Substitutions in a nanobody against an ArsR/SmtB family transcription factor

The target is a metalloregulator ArsR/SmtB family transcription factor from Alteromonadaceae.

Target sequence: MKMQTEHFFRCLADPVRLNLVLLLMHNSNKGELCSCELAEVLNEKLSTVSRHLVLLRNKGIVKENRHELWLYYQMSDELPSWAQDILNSCYQGNQHRLLALPALFQGKGEQRLCS

Starting nanobody, numbered sequentially rather than by an antibody scheme: QVQLQESGGGLVQAGGSLRLSCAASGSTFSTYAVGWYRQAPGKQRELVATINRDFPEAADSVKGRFTISRDNAKNTVYLQMDSLRPEDTAVYYCNANGGPFSGLNYWGQGTQVTVSS

Backbone model:
Amino acid sequence: MKMQTEHFFRCLADPVRLNLVLLLMHNSNKGELCSCELAEVLNEKLSTVSRHLVLLRNKGIVKENRHELWLYYQMSDELPSWAQDILNSCYQGNQHRLLALPALFQGKGEQRLCS
Amino acid sequence: QVQLQESGGGLVQAGGSLRLSCAASGSTFSTYAVGWYRQAPGKQRELVATINRDFPEAADSVKGRFTISRDNAKNTVYLQMDSLRPEDTAVYYCNANGGPFSGLNYWGQGTQVTVSS
């Protein structure tokens, strides 16, 4: 599906969704993250984070995988190059947002359990 | 292609100072976000300071004591650590990150900092 530019920006113009994307980008080489971990790191309700992750998935910004009882998320590998370039620049300019967050888990998606 | 080498670690008494260096070879730092991380025994690695093209920033736990800076001519990033405390004892790593879609994410081997009371 072709991503519309204004929908991309509108989806990222939310502090929780932006932080979710930055967290997933920060850990992209270490695998996918489950929704409960993301909620805990951001100090947000799981229901709130789950709703934001669904919005990000529906716009093609993240992808969702189910492993037994839990949903895991990672950055979409089908993002167009212009969106990848914007996100790379955004990540590099906004790493300071990660300073206030605890270190993320180093686990692998299929062996990672939300608790 | 990029290799990062940390240096400047060592043993220091509480209240002392150290300056860590992260020198890059094979490419320039000027296009990458650079961060200093630390990992104490039994703890997870944590980001303590970061610098991009716009400005340096440090974590609240070290703000006012640690200062990150960049010398593009020497392709080196520094972490000035002042008023050191025993809880700052850790292995310190530098990281240069071109963004996750670039596949360019480089780590040094780390330098030990030990702060005695």

Every structure and binding outcome here is a prediction from a modeled interface, not a measurement.

The first variant carries N105S in the binder's CDR3, where the asparagine only grazes target N29. Once this substitution is made, the predicted interaction is undermined. The variant has no reliable pose, and so faint a contact does not explain the loss.

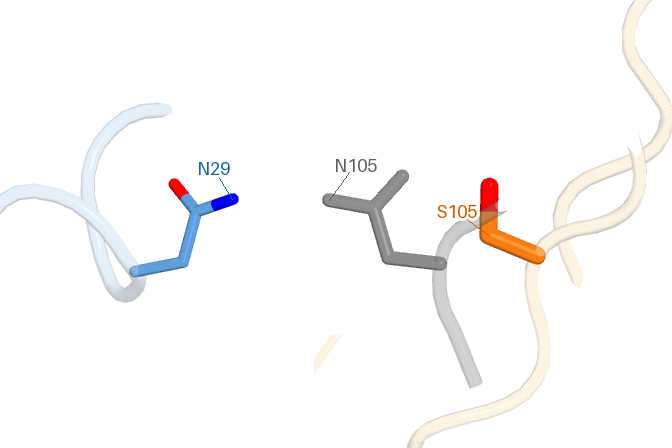
N105S beside target N29, with the old side chain in gray, the new one in orange and target residues in blue. Each close-up shows one of several predicted models, with close polar atoms joined by dashes; the text goes by what most predictions agree on, which may be fewer bonds.

N97I replaces a CDR3 asparagine that rests against target Y91 and hydrogen bonds to it, while its backbone bonds to target Q92. Introducing isoleucine decreases the predicted affinity. Its contacts cannot be assigned, but a branched hydrocarbon probably suits this hydrogen-bonding position poorly.

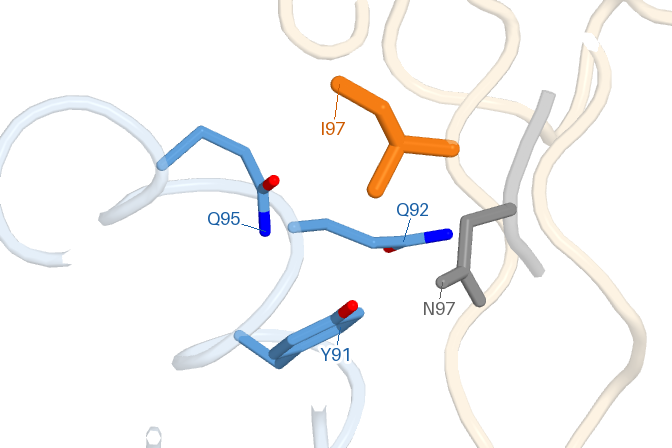
N97I with target Y91, Q92 and Q95.

A33F changes a CDR1 alanine that lies against target Q92 and Q95. Here phenylalanine sharply lowers predicted binding. No dependable pose emerges, perhaps because the ring cannot fit where a methyl group meets the target helix.

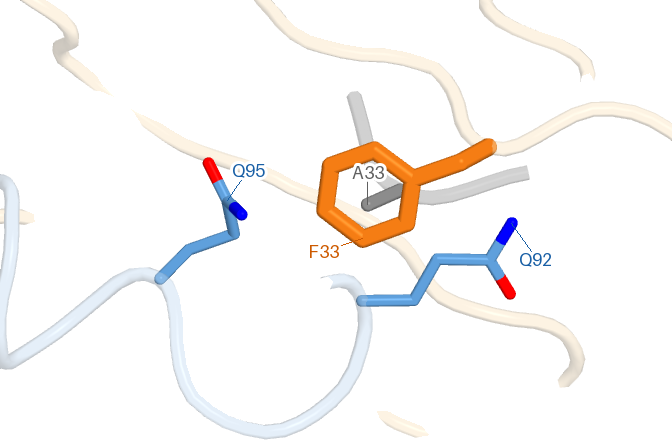
A33F with target Q92 and Q95.

S102G removes a CDR3 side chain that only brushes target N88. With glycine in place, the modeled interaction is weakened and the binder's placement becomes uncertain. Added flexibility may unsettle the loop.

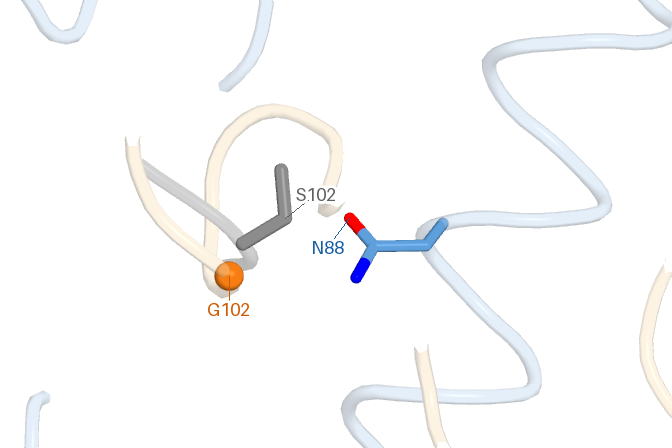
S102G beside target N88.

G98K adds a long side chain to a CDR3 glycine whose backbone hydrogen bonds to target Q92. Introducing lysine greatly increases the predicted affinity, and this variant replaces the start as the parent sequence. The lysine itself only skims target N88 and Q92. Elsewhere, the backbone of binder T31 gains a hydrogen bond to target Q92, binder N97 gains one to target Q95, and binder Q44 meets target L104, while binder N52 loses its bond to the target Q92 backbone. The benefit may therefore come from a resettling of the wider interface.

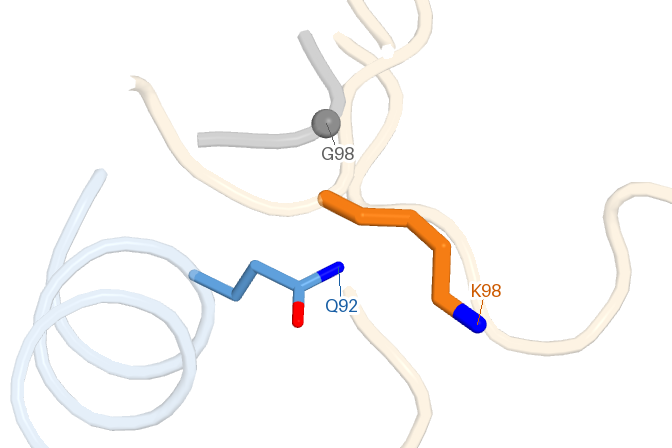
G98K beside target Q92.

G99L alters the next CDR3 glycine, which lightly touches target N88, Y91 and Q92. Here leucine lowers predicted binding severely, leaving no credible pose. The loop may lack room for a side chain, or need a backbone shape that favors glycine.

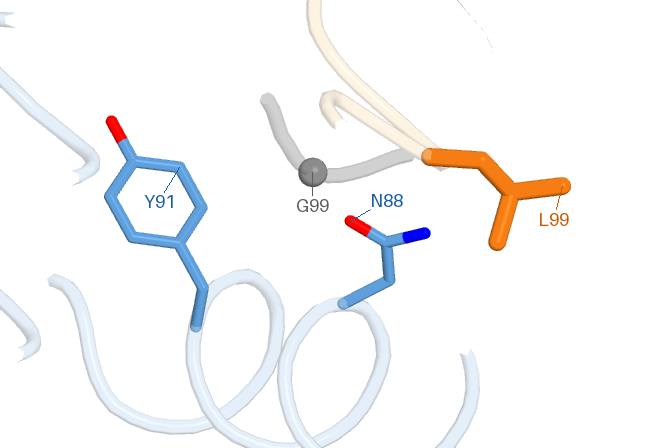
G99L with target N88 and Y91.

T50V replaces a CDR2 threonine that hydrogen bonds to target Q95 and rests against both it and target H96. Once the substitution is made, the predicted interaction is about that of the parent sequence, which is retained. The similarly shaped valine keeps both packing contacts, although binder Q44 leaves target L104. Shape seems to matter more here than the hydroxyl.

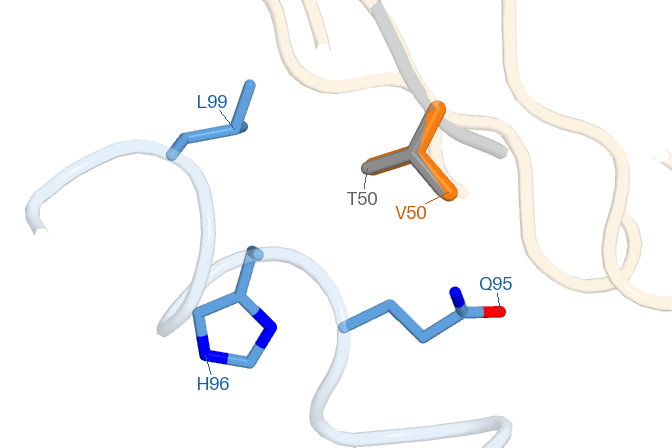
T50V with target Q95, H96 and L99.

F101T changes a CDR3 phenylalanine that nestles among target M25, M75, L79, Q84, L87 and N88, with a backbone hydrogen bond to that asparagine. Introducing threonine greatly decreases the expected affinity, and the binder cannot be placed reliably. A small polar side chain presumably cannot fill this largely hydrophobic pocket.

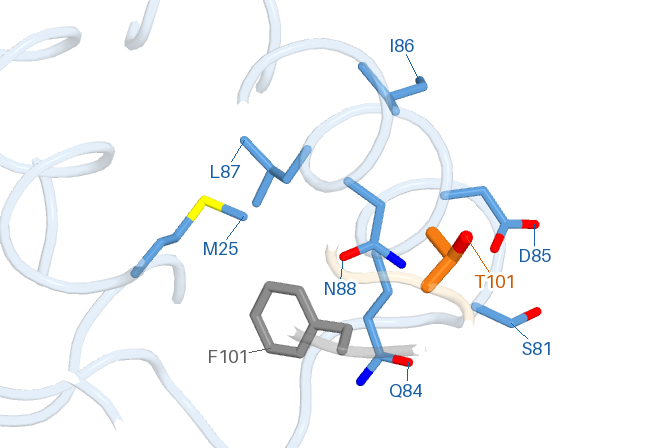
F101T laid onto the parent's pose, with target M25, S81, Q84, D85, I86, L87 and N88.

S102T revisits the CDR3 serine at the edge of target N88. Here threonine keeps predicted binding steady and is not carried forward. It touches that asparagine just as lightly. Binder Y37 gains contact with target H26, while binder Q44, T50 and E57 lose their packing against target L104, H96 and L99, respectively. Since threonine is tolerated and glycine is not, a side chain here may serve mainly to restrain the loop.

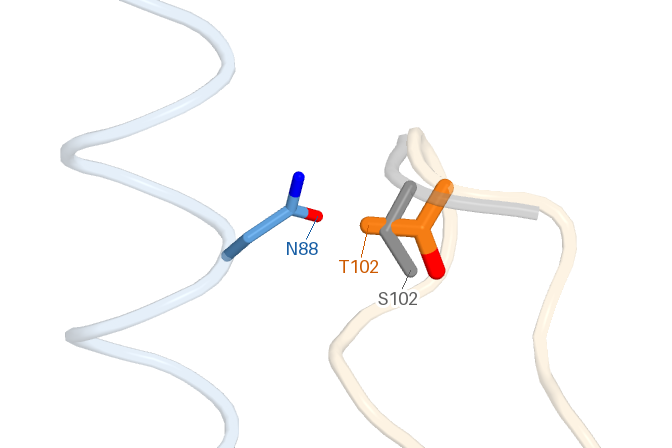
S102T beside target N88.

E57S shortens a CDR2 glutamate lying against target H96 and L99. Once it is made, the predicted interaction is strengthened, and the variant becomes the parent sequence. Serine scarcely reaches either residue, but binder Y37, F55 and K98 now settle against target H26, H96 and Q92, respectively. Removing a long, charged group from beside a leucine may let the surfaces fit more closely.

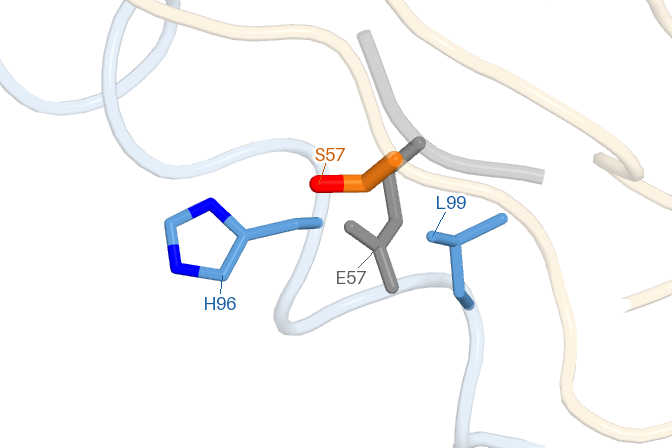
E57S with target H96 and L99.

S57G trims away that serine, with its faint contacts to target H96 and L99. Introducing glycine decreases the predicted affinity, so serine stays. Only a light touch on target L99 remains, and binder T50 loses its packing against target H96. Glycine may leave CDR2 too mobile.

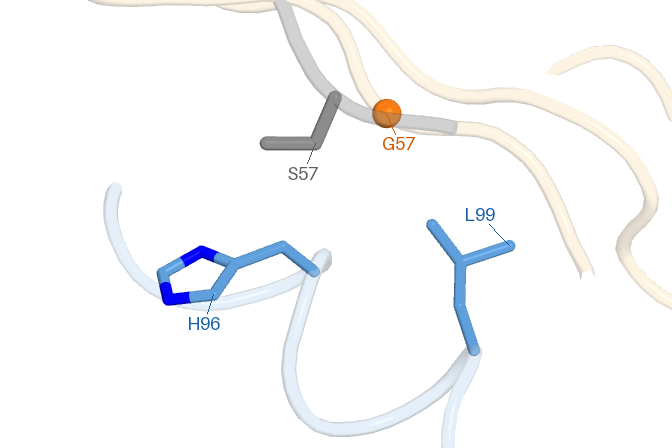
S57G with target H96 and L99.

P100D replaces a CDR3 proline seated against target M25 and Y91. Here aspartate lowers predicted binding drastically, with no trustworthy pose. It probably both loosens the loop and puts a charge against a nonpolar surface.

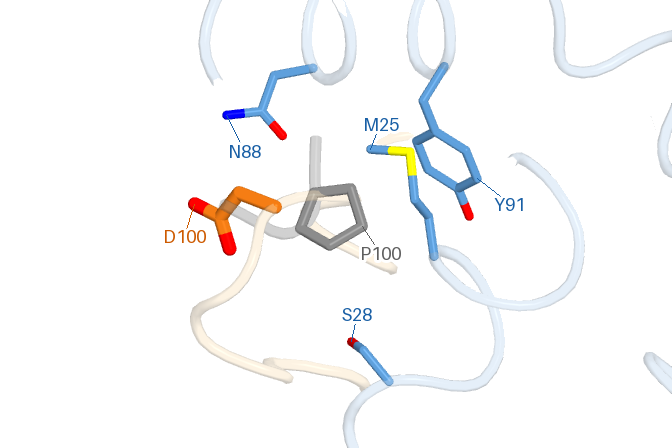
P100D with target M25, S28, N88 and Y91.

A58E lengthens a CDR2 alanine in marginal contact with target L99. With glutamate in place, the modeled interaction is essentially preserved, and the parent sequence keeps alanine. The contact stays marginal, suggesting that the charge can point toward solvent.

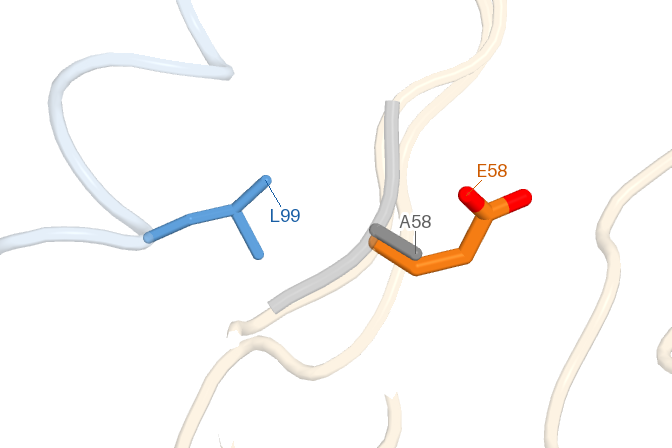
A58E beside target L99.

K98G restores the starting glycine in place of the CDR3 lysine that now lies against target Q92. Reintroducing it decreases the predicted affinity, so lysine stays. The glycine backbone hydrogen bonds to target Q92, but the backbones of binder T31 and N97 lose their bonds to that residue, and binder T50 loses its bond to target Q95. This again suggests that lysine supports contacts beyond its own.

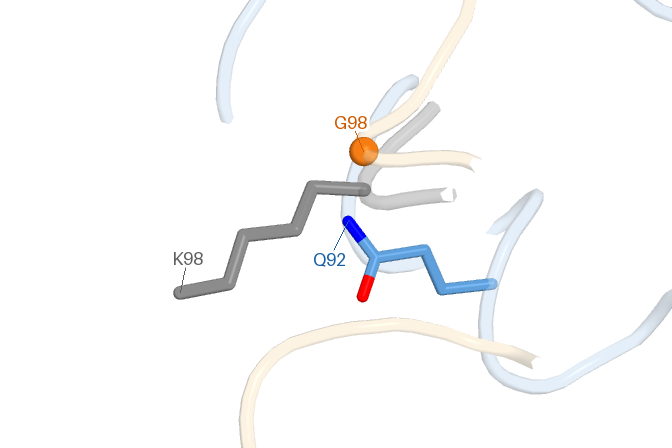
K98G beside target Q92.

N52H changes a CDR2 asparagine that, in the current parent sequence, hydrogen bonds to the backbone of target Q92 and G93. Here histidine raises predicted binding and is carried forward. It rests against the same two residues, while binder T50 loses its bond to target Q95, and binder T50 and F55 both lose packing against target H96. The ring may cover the helix surface left open by the target's glycine well enough to outweigh these losses.

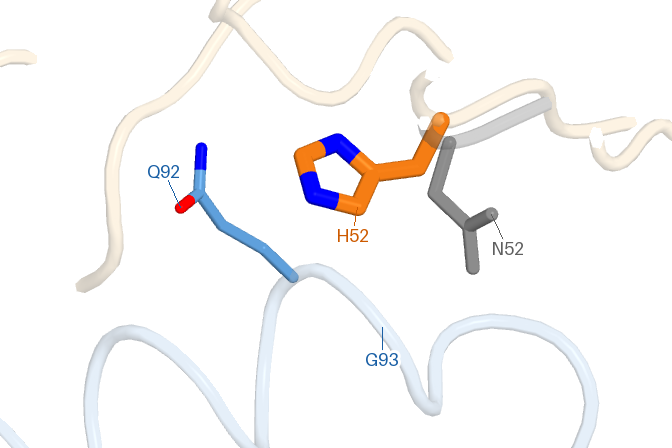
N52H with target Q92 and G93.

Y32M replaces a CDR1 tyrosine that just reaches target Q92. Once it is made, the predicted interaction is about the same, and the parent sequence stands. Methionine makes an equally slight contact, so the aromatic ring seems to add little at the interface.

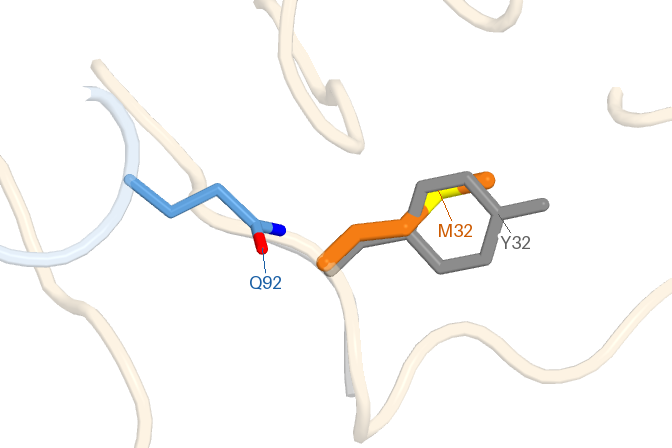
Y32M beside target Q92.

The best design of the series combines N52H, E57S and G98K. Its interface is modeled with confidence, and it is predicted to bind far better than the start.

Final sequence: QVQLQESGGGLVQAGGSLRLSCAASGSTFSTYAVGWYRQAPGKQRELVATIHRDFPSAADSVKGRFTISRDNAKNTVYLQMDSLRPEDTAVYYCNANKGPFSGLNYWGQGTQVTVSS

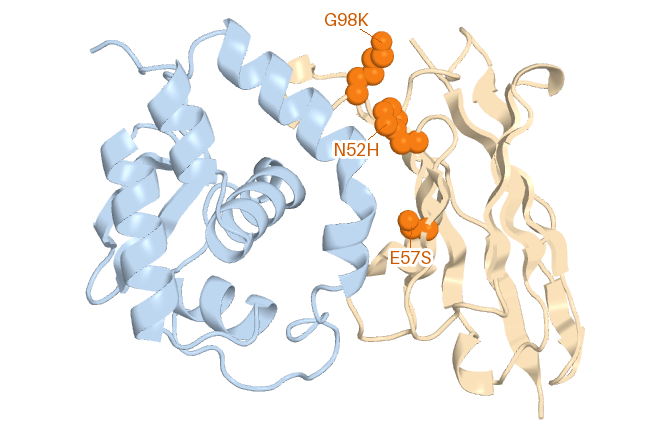
The final complex, with the target in pale blue, the binder in pale orange and side chains that differ from the start as orange spheres.

The predictions favor a binder that anchors CDR3 in the target's hydrophobic patch, with a large nonpolar ring, F101, among target M25, M75, L79 and L87, and a rigid P100 against target M25 and Y91. Target Q92 is a second focus, held by the backbones of binder T31 and N97 and flanked by binder A33 and H52. In this part of the binder, the predictions prefer a small residue at 33, histidine over asparagine at 52, asparagine over isoleucine at 97 and lysine over glycine at 98. Framework residues Y37 and L47 add contacts with target H26 and L99, though neither is varied here.

Toward the binder's edges, serine is the best of the residues tried at 57, while valine at 50, glutamate at 58, methionine at 32 and threonine at 102 are tolerated. The predictions disfavor bulk at 33 or 99, aspartate at 100, a small polar residue at 101, serine at 105, and glycine at 57, 98 or 102, even where the side chain it replaces hardly meets the target.